Editing an antibody Fv against the copper chaperone CopZ

The target, CopZ from Flavobacteriaceae: MNTTVEIQNLKCSGCENTIVRRLNTLEGIRNILVNMEDSTLSFEYDTLLNLEELKRNLRKIGYPITGDANNLTTKTKSYIACAVGSMAK

The starting antibody Fv: VH: EVQLVESGGGLVQPGGSLRLSCAASGYTSEYYHMNWVRQAPGKGLEWVGWISSSNGRTTYAADFKRRFTFSLDTSKSTAYLQMNSLRAEDTAVYYCAKKNMTLLDPDNNGYVWGQGTLVTVSS VL: DIQMTQSPSSLSASVGDRVTITCSASQDIRNILNWYQQKPGKAPKVLIYFASNLQSGVPSRFSGSGSGTDFTLTISSLQPEDFATYYCQQDAKSPFTFGQGTKVEIK

Predicted complex (target, then binder):
Amino acid sequence: MNTTVEIQNLKCSGCENTIVRRLNTLEGIRNILVNMEDSTLSFEYDTLLNLEELKRNLRKIGYPITGDANNLTTKTKSYIACAVGSMAK
Amino acid sequence: EVQLVESGGGLVQPGGSLRLSCAASGYTSEYYHMNWVRQAPGKGLEWVGWISSSNGRTTYAADFKRRFTFSLDTSKSTAYLQMNSLRAEDTAVYYCAKKNMTLLDPDNNGYVWGQGTLVTVSS
Amino acid sequence: DIQMTQSPSSLSASVGDRVTITCSASQDIRNILNWYQQKPGKAPKVLIYFASNLQSGVPSRFSGSGSGTDFTLTISSLQPEDFATYYCQQDAKSPFTFGQGTKVEIK
């Protein structure tokens, strides 16, 4: 199953590295592409459980899917994740 | 089943302006990108750009950035394409094409297209 | 910009023939490629999304394959209603470019 979704809090190229690194650890998720210009995430998933794990992990690192919760905590996490991702590149 | 209906096409002189509408009807997700695509007579498809329903962000193909403007009225489920400084080469059928950006919409996997509206730019 | 090149530009075929159309991208687009059918005077119709996923209501004689840069649309047994122009499109990176089209005609 394949989808493209809009995601929140994308700010810099470090965000892409953080998202790709985190999502590559998930079972049943592959073909990950972050489009910074469009603020979209494309991916393939095998089950609805894989999809729910992806949603949960995006919330944890501060990049919730559009329509999912986006509060001060997730916005703060995205600033930290973006900085860490930039350093790792 | 979402349906898109374009309107506002017609004959306009070079240098003129025209506003196209794309009205969505039927059940649809709240979060989508509304794309605009055009096709000159006897030619292929050309992507013009999109507007996001969630935050109003726009992306345009380079040739259109200065002359074309997208807008969206979510209360009317209607997207608009404002075209200014029209040229003969802008003569085309203009389509809107909707792509859902949510996980839980079974229609998120493809575009829904309107029927198109013809714009003719001629003296 | 990502350039999409279709081959052939046109072909002639008979009802019942197996037809293949190829699409090459100038850079890696993963599997983020759509196939469309368009008949004269009509809007494009989605056949395949994400390279190989059949759109609901599209006959199973249509199939898609490929990833990265090289993609194929296959019609296993051509029917009279399949004579049309076919387009590929990438929507991995803006601008979302189309191939030039492939016209499938009656032999």

Residues are numbered sequentially along each chain. All structures and effects on binding described here were computed, not measured.

The site lay across the target's strands and neighbouring helices and loops. Heavy-chain His33, Ser52 and Ser54 converged on target Glu6, while heavy-chain Trp50 and Arg57 and light-chain Ala92 and Ser94 met the target stretch from Asn35 to Ser39. CDR-H3 lay along target Thr3 to Glu6 and reached Leu51. Light-chain CDR-L1 and CDR-L2 covered target Asn2, Thr3, Leu33 and Ser42, and heavy-chain Tyr31 rested on target Thr66 and Gly67. Each round began from the best design so far and was compared with it.

Round 1. With heavy-chain N108D, predicted affinity for the target was maintained. Asn108, in CDR-H3, had hydrogen-bonded to target Thr3, whereas the similarly shaped but negative aspartate found no lasting partner. That bond apparently contributed little, and the edit was not kept.

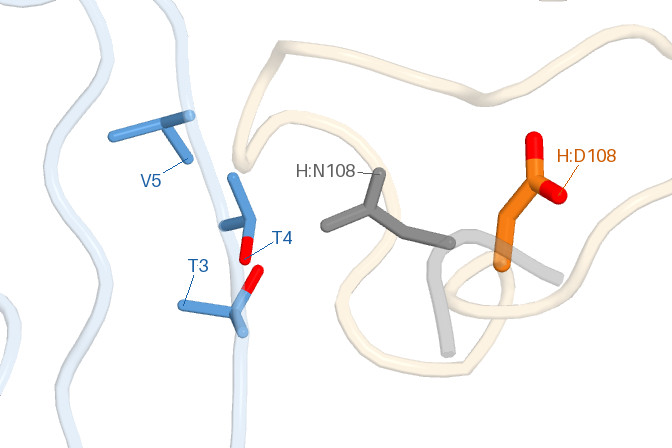
Heavy-chain N108D beside target Thr3, Thr4 and Val5, with the old side chain gray, the new one orange and the target's residues blue. The close-ups each come from a single predicted structure, whose polar contacts are dashed; some don't hold up in repeat predictions, and the text doesn't count them.

Round 2. Light-chain A92G and S94G together were a predicted step back from the best design so far. In CDR-L3, position 92 kept its backbone hydrogen bond to target Asn35, but removing the Ser94 hydroxyl cost the bond to target Asp38. Glycines may also have loosened the loop. The pair was dropped, with neither edit singled out.

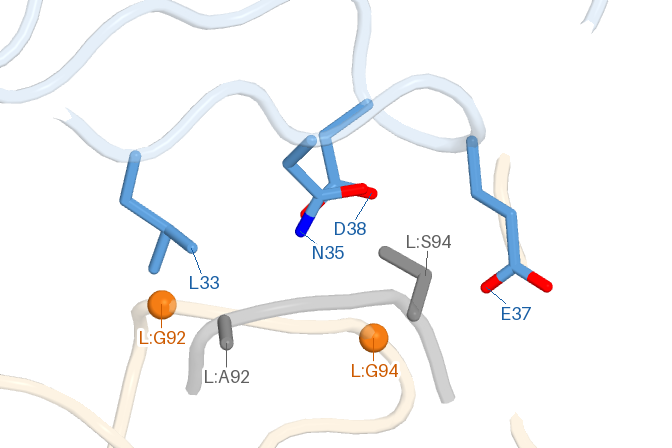
Light-chain A92G and S94G near target Leu33, Asn35, Glu37 and Asp38.

Round 3. Given light-chain A92G alone, modelled binding dropped. The backbone bond to target Asn35 again survived, but light-chain Arg30 lost contact with target Leu33. A side chain at position 92 may have helped hold the neighbouring loops in shape. Since this edit was unfavorable alone, the previous result could not simply be blamed on S94G. Ala92 stayed.

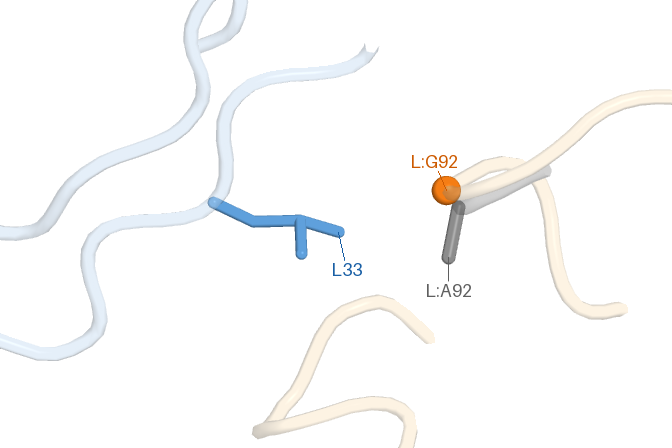
Light-chain A92G near target Leu33.

Round 4. Heavy-chain L103P and L104E together were expected to strengthen binding. In CDR-H3, Pro103 retained the leucine's contacts with target Val5 and Leu51, though not Thr3. Leu104 had lacked a stable partner, but Glu104 formed a salt bridge with target Lys55, despite lying near the like-charged target Glu52. Either a stiffer loop or the new charge pair could have helped, and both edits were carried forward.

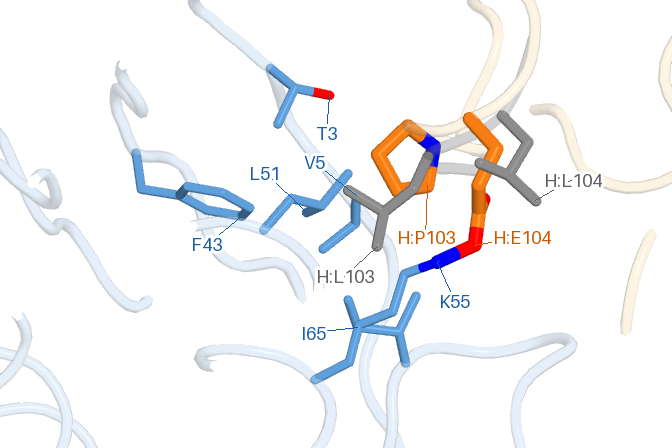
Heavy-chain L103P and L104E with target Thr3, Val5, Phe43, Leu51, Lys55 and Ile65.

Round 5. Tighter binding was computed for heavy-chain H33R. His33, in CDR-H1, had offered target Glu6 a hydrogen bond. The longer, positive arginine lay against Glu6, formed a salt bridge with it and reached the backbone of target Asp38, to which light-chain Ser94 also gained a backbone hydrogen bond. A positive charge appeared to suit this acidic patch, and Arg33 was kept.

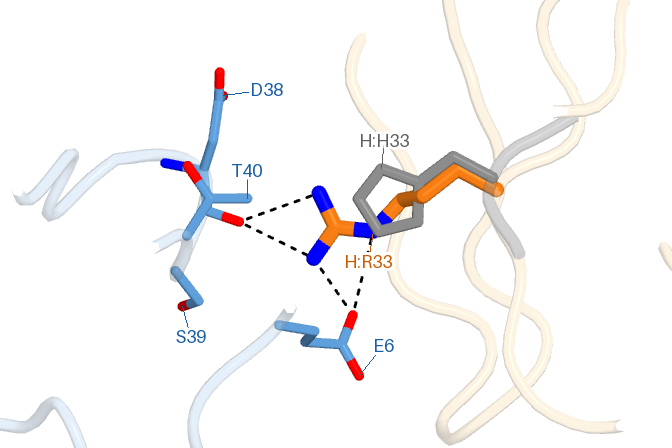
Heavy-chain H33R with target Glu6, Asp38, Ser39 and Thr40.

Round 6. Relative to the best design so far, heavy-chain M101P probably bound worse, according to the prediction. Met101, in CDR-H3, had lain along target Thr4, Val5 and Glu6, which proline only grazed. The short, rigid ring presumably could not follow the strand as a flexible methionine did. Met101 was retained.

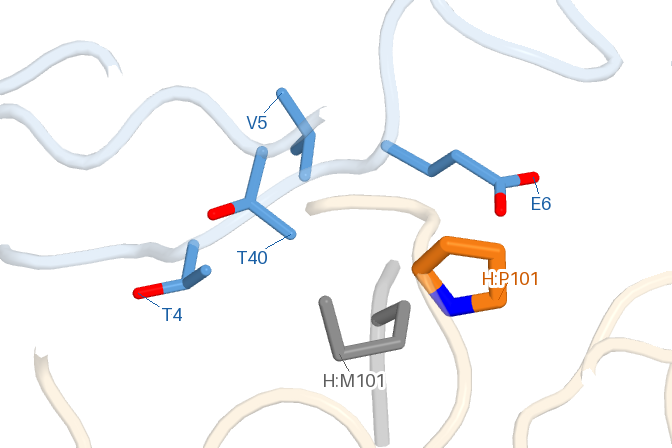
Heavy-chain M101P beside target Thr4, Val5, Glu6 and Thr40.

Round 7. With heavy-chain R33E, predicted affinity worsened sharply. The variant could not be placed reliably on the target, so its contacts were unknown. The edit put a negative charge where arginine had paired with target Glu6 and approached Asp38, making repulsion a likely explanation. It was discarded.

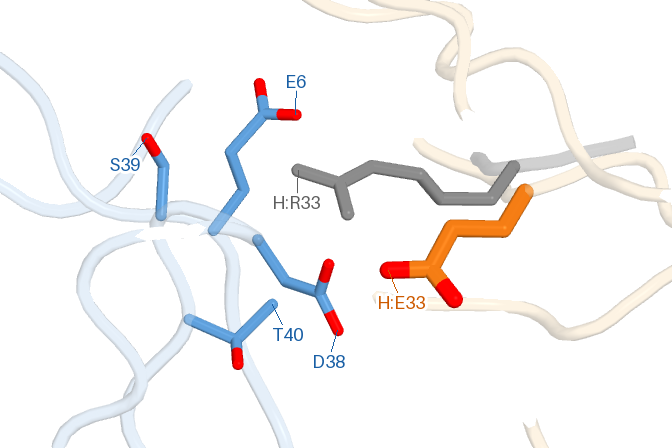
Heavy-chain R33E, laid onto the earlier design's pose, with target Glu6, Asp38, Ser39 and Thr40.

Round 8. Light-chain F50L was a large predicted regression from the best design so far. Phe50, in CDR-L2, had covered target Asn2 and Thr3, but leucine reached only Asn2. Light-chain Asn31 also lost its hydrogen bond to Asn2, and light-chain Ile32 came away from target Leu33 and Ser42. The broad aromatic ring seemed to seat this whole side of the interface, and Phe50 stayed.

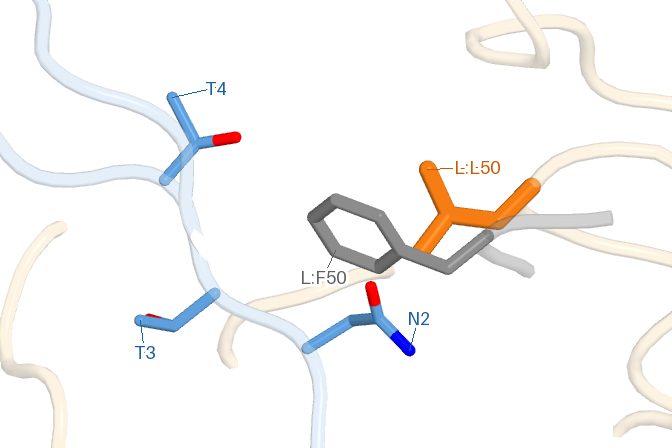
Light-chain F50L beside target Asn2, Thr3 and Thr4.

Round 9. Given heavy-chain R57K, modelled binding stayed about level. Arg57, in CDR-H2, had hydrogen-bonded to target Ser39 and the backbone of target Glu37. Lysine, also a long hydrogen-bond donor, kept only the backbone bond, which suggested that the Ser39 contact was dispensable. The edit was not adopted.

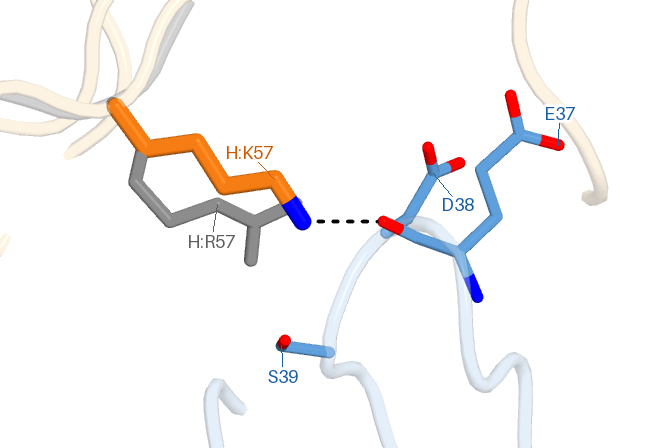
Heavy-chain R57K near target Glu37, Asp38 and Ser39.

Round 10. Heavy-chain S52H was expected to weaken binding. Like serine, the histidine in CDR-H2 hydrogen-bonded to target Glu6, and it also pressed its ring against that residue. Heavy-chain Arg57 gained a salt bridge to Glu6, but heavy-chain Ser54 lost its bond there. The ring may have crowded an arrangement better served by small hydroxyls, so added contacts brought no advantage. Ser52 remained.

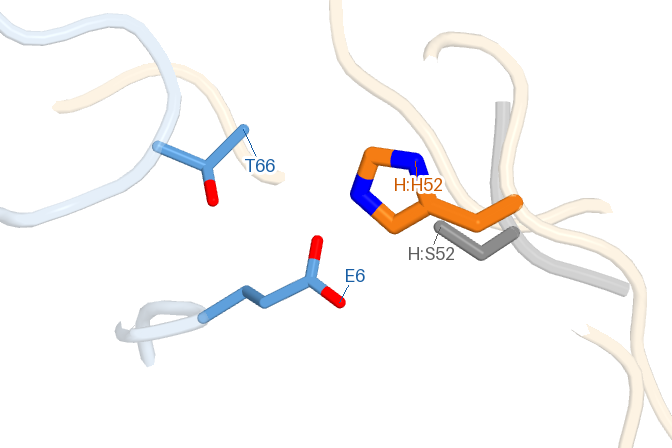
Heavy-chain S52H with target Glu6 and Thr66.

Round 11. Weaker binding was computed for heavy-chain R57F with N100D. Phenylalanine could not replace the arginine's hydrogen bonds to target Glu37 and Ser39, and Asp100, in CDR-H3, lost the asparagine's faint touch on target Thr4. Heavy-chain Pro103 shifted from target Val5 and Leu51 to Gly67, and heavy-chain Arg33 lay less closely against target Glu6. The lost donor, the added negative charge or both could have been responsible, and neither edit was kept.

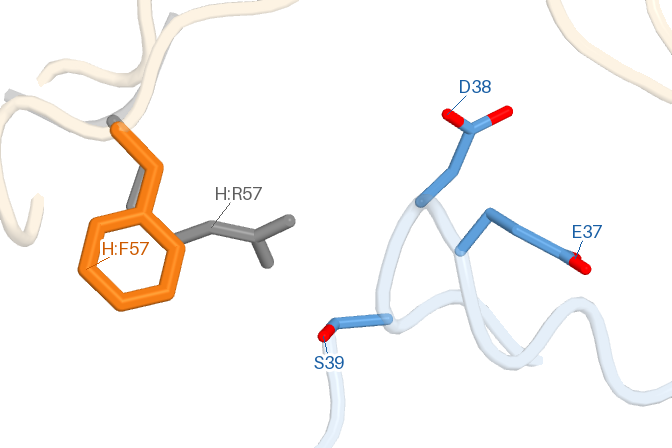
Heavy-chain R57F near target Glu37, Asp38 and Ser39.

Round 12. Relative to the best design so far, heavy-chain M101H with light-chain F50S was predicted to bind far worse. His101 only skimmed the target strand that methionine had covered, and Ser50 contacted target Asn2 but not Thr3. The latter echoed round 8, although this pairing could not apportion the loss. Both edits were dropped.

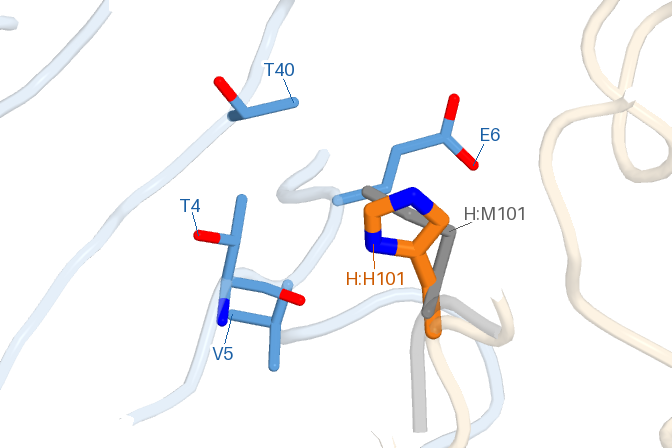
Heavy-chain M101H beside target Thr4, Val5, Glu6 and Thr40.

Round 13. With light-chain A92V, predicted affinity improved. The backbone bond to target Asn35 persisted, while heavy-chain Met101 lost target Thr4, light-chain Asn31 lost target Asn2, and light-chain Ile32 lost target Leu33. These contacts did not explain the gain. Since glycine had fared worse than alanine and valine better, a bulkier, more constrained residue may have steadied CDR-L3. Val92 was carried forward.

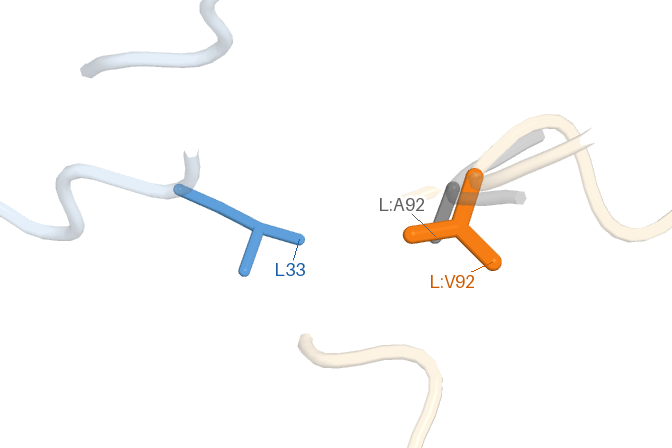
Light-chain A92V near target Leu33.

Round 14. Heavy-chain R33V with light-chain N53Y was a large predicted setback. In CDR-L2, Tyr53 turned a marginal contact with target Asn2 into close packing and hydrogen bonds, but Val33 had none of the arginine's contacts with target Glu6 and Asp38. CDR-H3 also rearranged its contacts: heavy-chain Asn109 gained bonds to target Thr3 and Thr4, while Met101 and Asn108 lost bonds to the target backbone. Rounds 5 and 7 made the missing arginine a plausible cause, though it was not isolated here. Neither edit was kept.

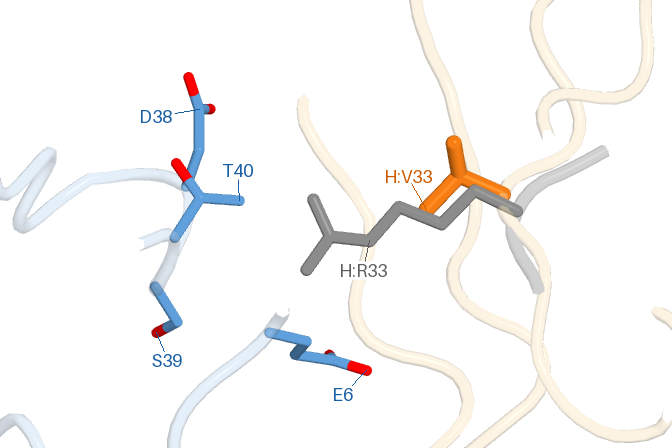
Heavy-chain R33V with target Glu6, Asp38, Ser39 and Thr40.

Round 15. Given heavy-chain R57Q, modelled binding was essentially unchanged. Like lysine, glutamine kept the bond to the backbone of target Glu37 and gave up target Ser39, while light-chain Asn31 regained target Asn2. Because glutamine is neutral, hydrogen bonding seemed to matter more than charge here. Arg57 stayed in place.

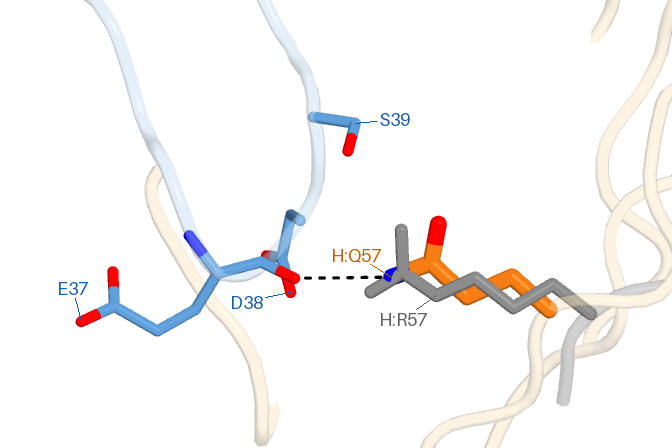
Heavy-chain R57Q near target Glu37, Asp38 and Ser39.

Round 16. Heavy-chain M101H, this time alone, was expected to weaken binding. Histidine still lay against target Val5 and Glu6, but lacked the backbone-to-backbone hydrogen bond that Met101 by then made with Glu6. Heavy-chain Glu104 lost a contact with target Leu51, although light-chain Asn31 recovered target Asn2. As with proline, a ring seemed to fit the strand less well than a flexible chain, and the edit was dropped.

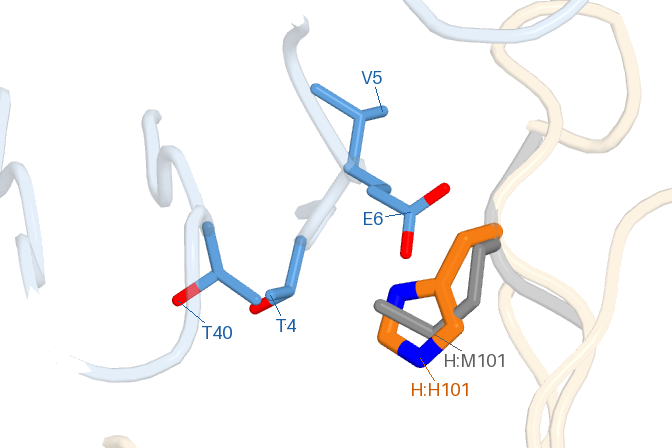
Heavy-chain M101H alongside target Thr4, Val5, Glu6 and Thr40.

Round 17. Weaker binding was computed for heavy-chain Y31M with light-chain F96Y. Met31, in CDR-H1, preserved the tyrosine's contacts with target Thr66 and Gly67, and Tyr96, in CDR-L3, added a hydrogen bond to target Asp38, which phenylalanine had only brushed. Light-chain Asn31 regained target Asn2. However, heavy-chain Arg33 lost its packing against target Glu6, and heavy-chain Met101 and Asn108 lost their bonds to the target backbone. These central losses may have outweighed the gains, and the pair was rejected.

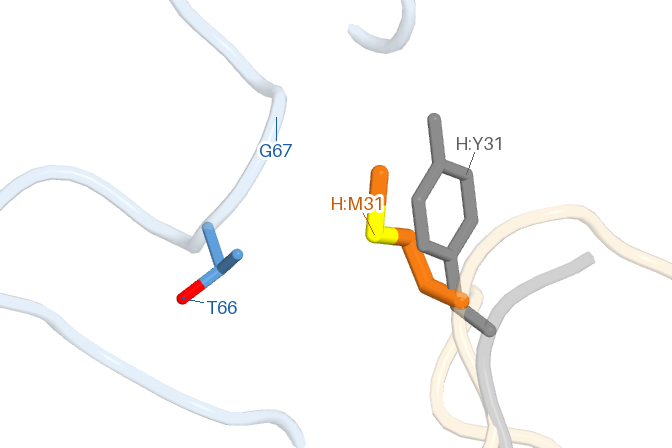
Heavy-chain Y31M beside target Thr66 and Gly67.

The best design overall came from round 13 and carried heavy-chain H33R, L103P and L104E with light-chain A92V. It was predicted to bind far better than the starting design, with a confidently modelled interface.

Its sequence: VH: EVQLVESGGGLVQPGGSLRLSCAASGYTSEYYRMNWVRQAPGKGLEWVGWISSSNGRTTYAADFKRRFTFSLDTSKSTAYLQMNSLRAEDTAVYYCAKKNMTPEDPDNNGYVWGQGTLVTVSS VL: DIQMTQSPSSLSASVGDRVTITCSASQDIRNILNWYQQKPGKAPKVLIYFASNLQSGVPSRFSGSGSGTDFTLTISSLQPEDFATYYCQQDVKSPFTFGQGTKVEIK

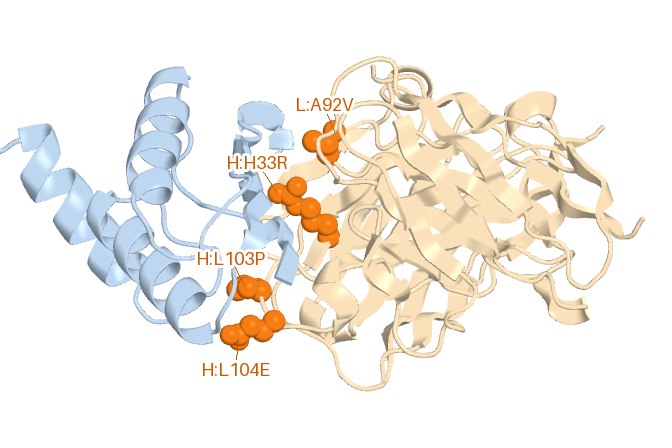
The whole final complex, with the target pale blue, the binder pale orange and the side chains that differ from the start shown as orange spheres.

For this target, the predictions favored an interface centred on its Glu6 and Asp38, with a long, positive side chain at heavy-chain 33 and small hydroxyls at heavy-chain 52 and 54. Along the target's first strand, they favored flexible methionine at heavy-chain 101 and an aromatic ring at light-chain 50. Valine was preferred at light-chain 92, while heavy-chain 57 accepted any of the long hydrogen-bond donors tried. Heavy-chain Pro103 and Glu104 were favored as a pair and ended up against a hydrophobic patch comprising target Val5, Leu48, Leu51 and Ile65. The salt bridge to target Lys55 was absent from the final model, so it should not be assumed essential.

The predictions argued most strongly against a negative charge at heavy-chain 33 and a smaller, nonaromatic residue at light-chain 50. They also disfavored proline or histidine at heavy-chain 101, bulk at heavy-chain 52 and glycine at light-chain 92, as well as designs that gained outlying hydrogen bonds while loosening the contacts around target Glu6.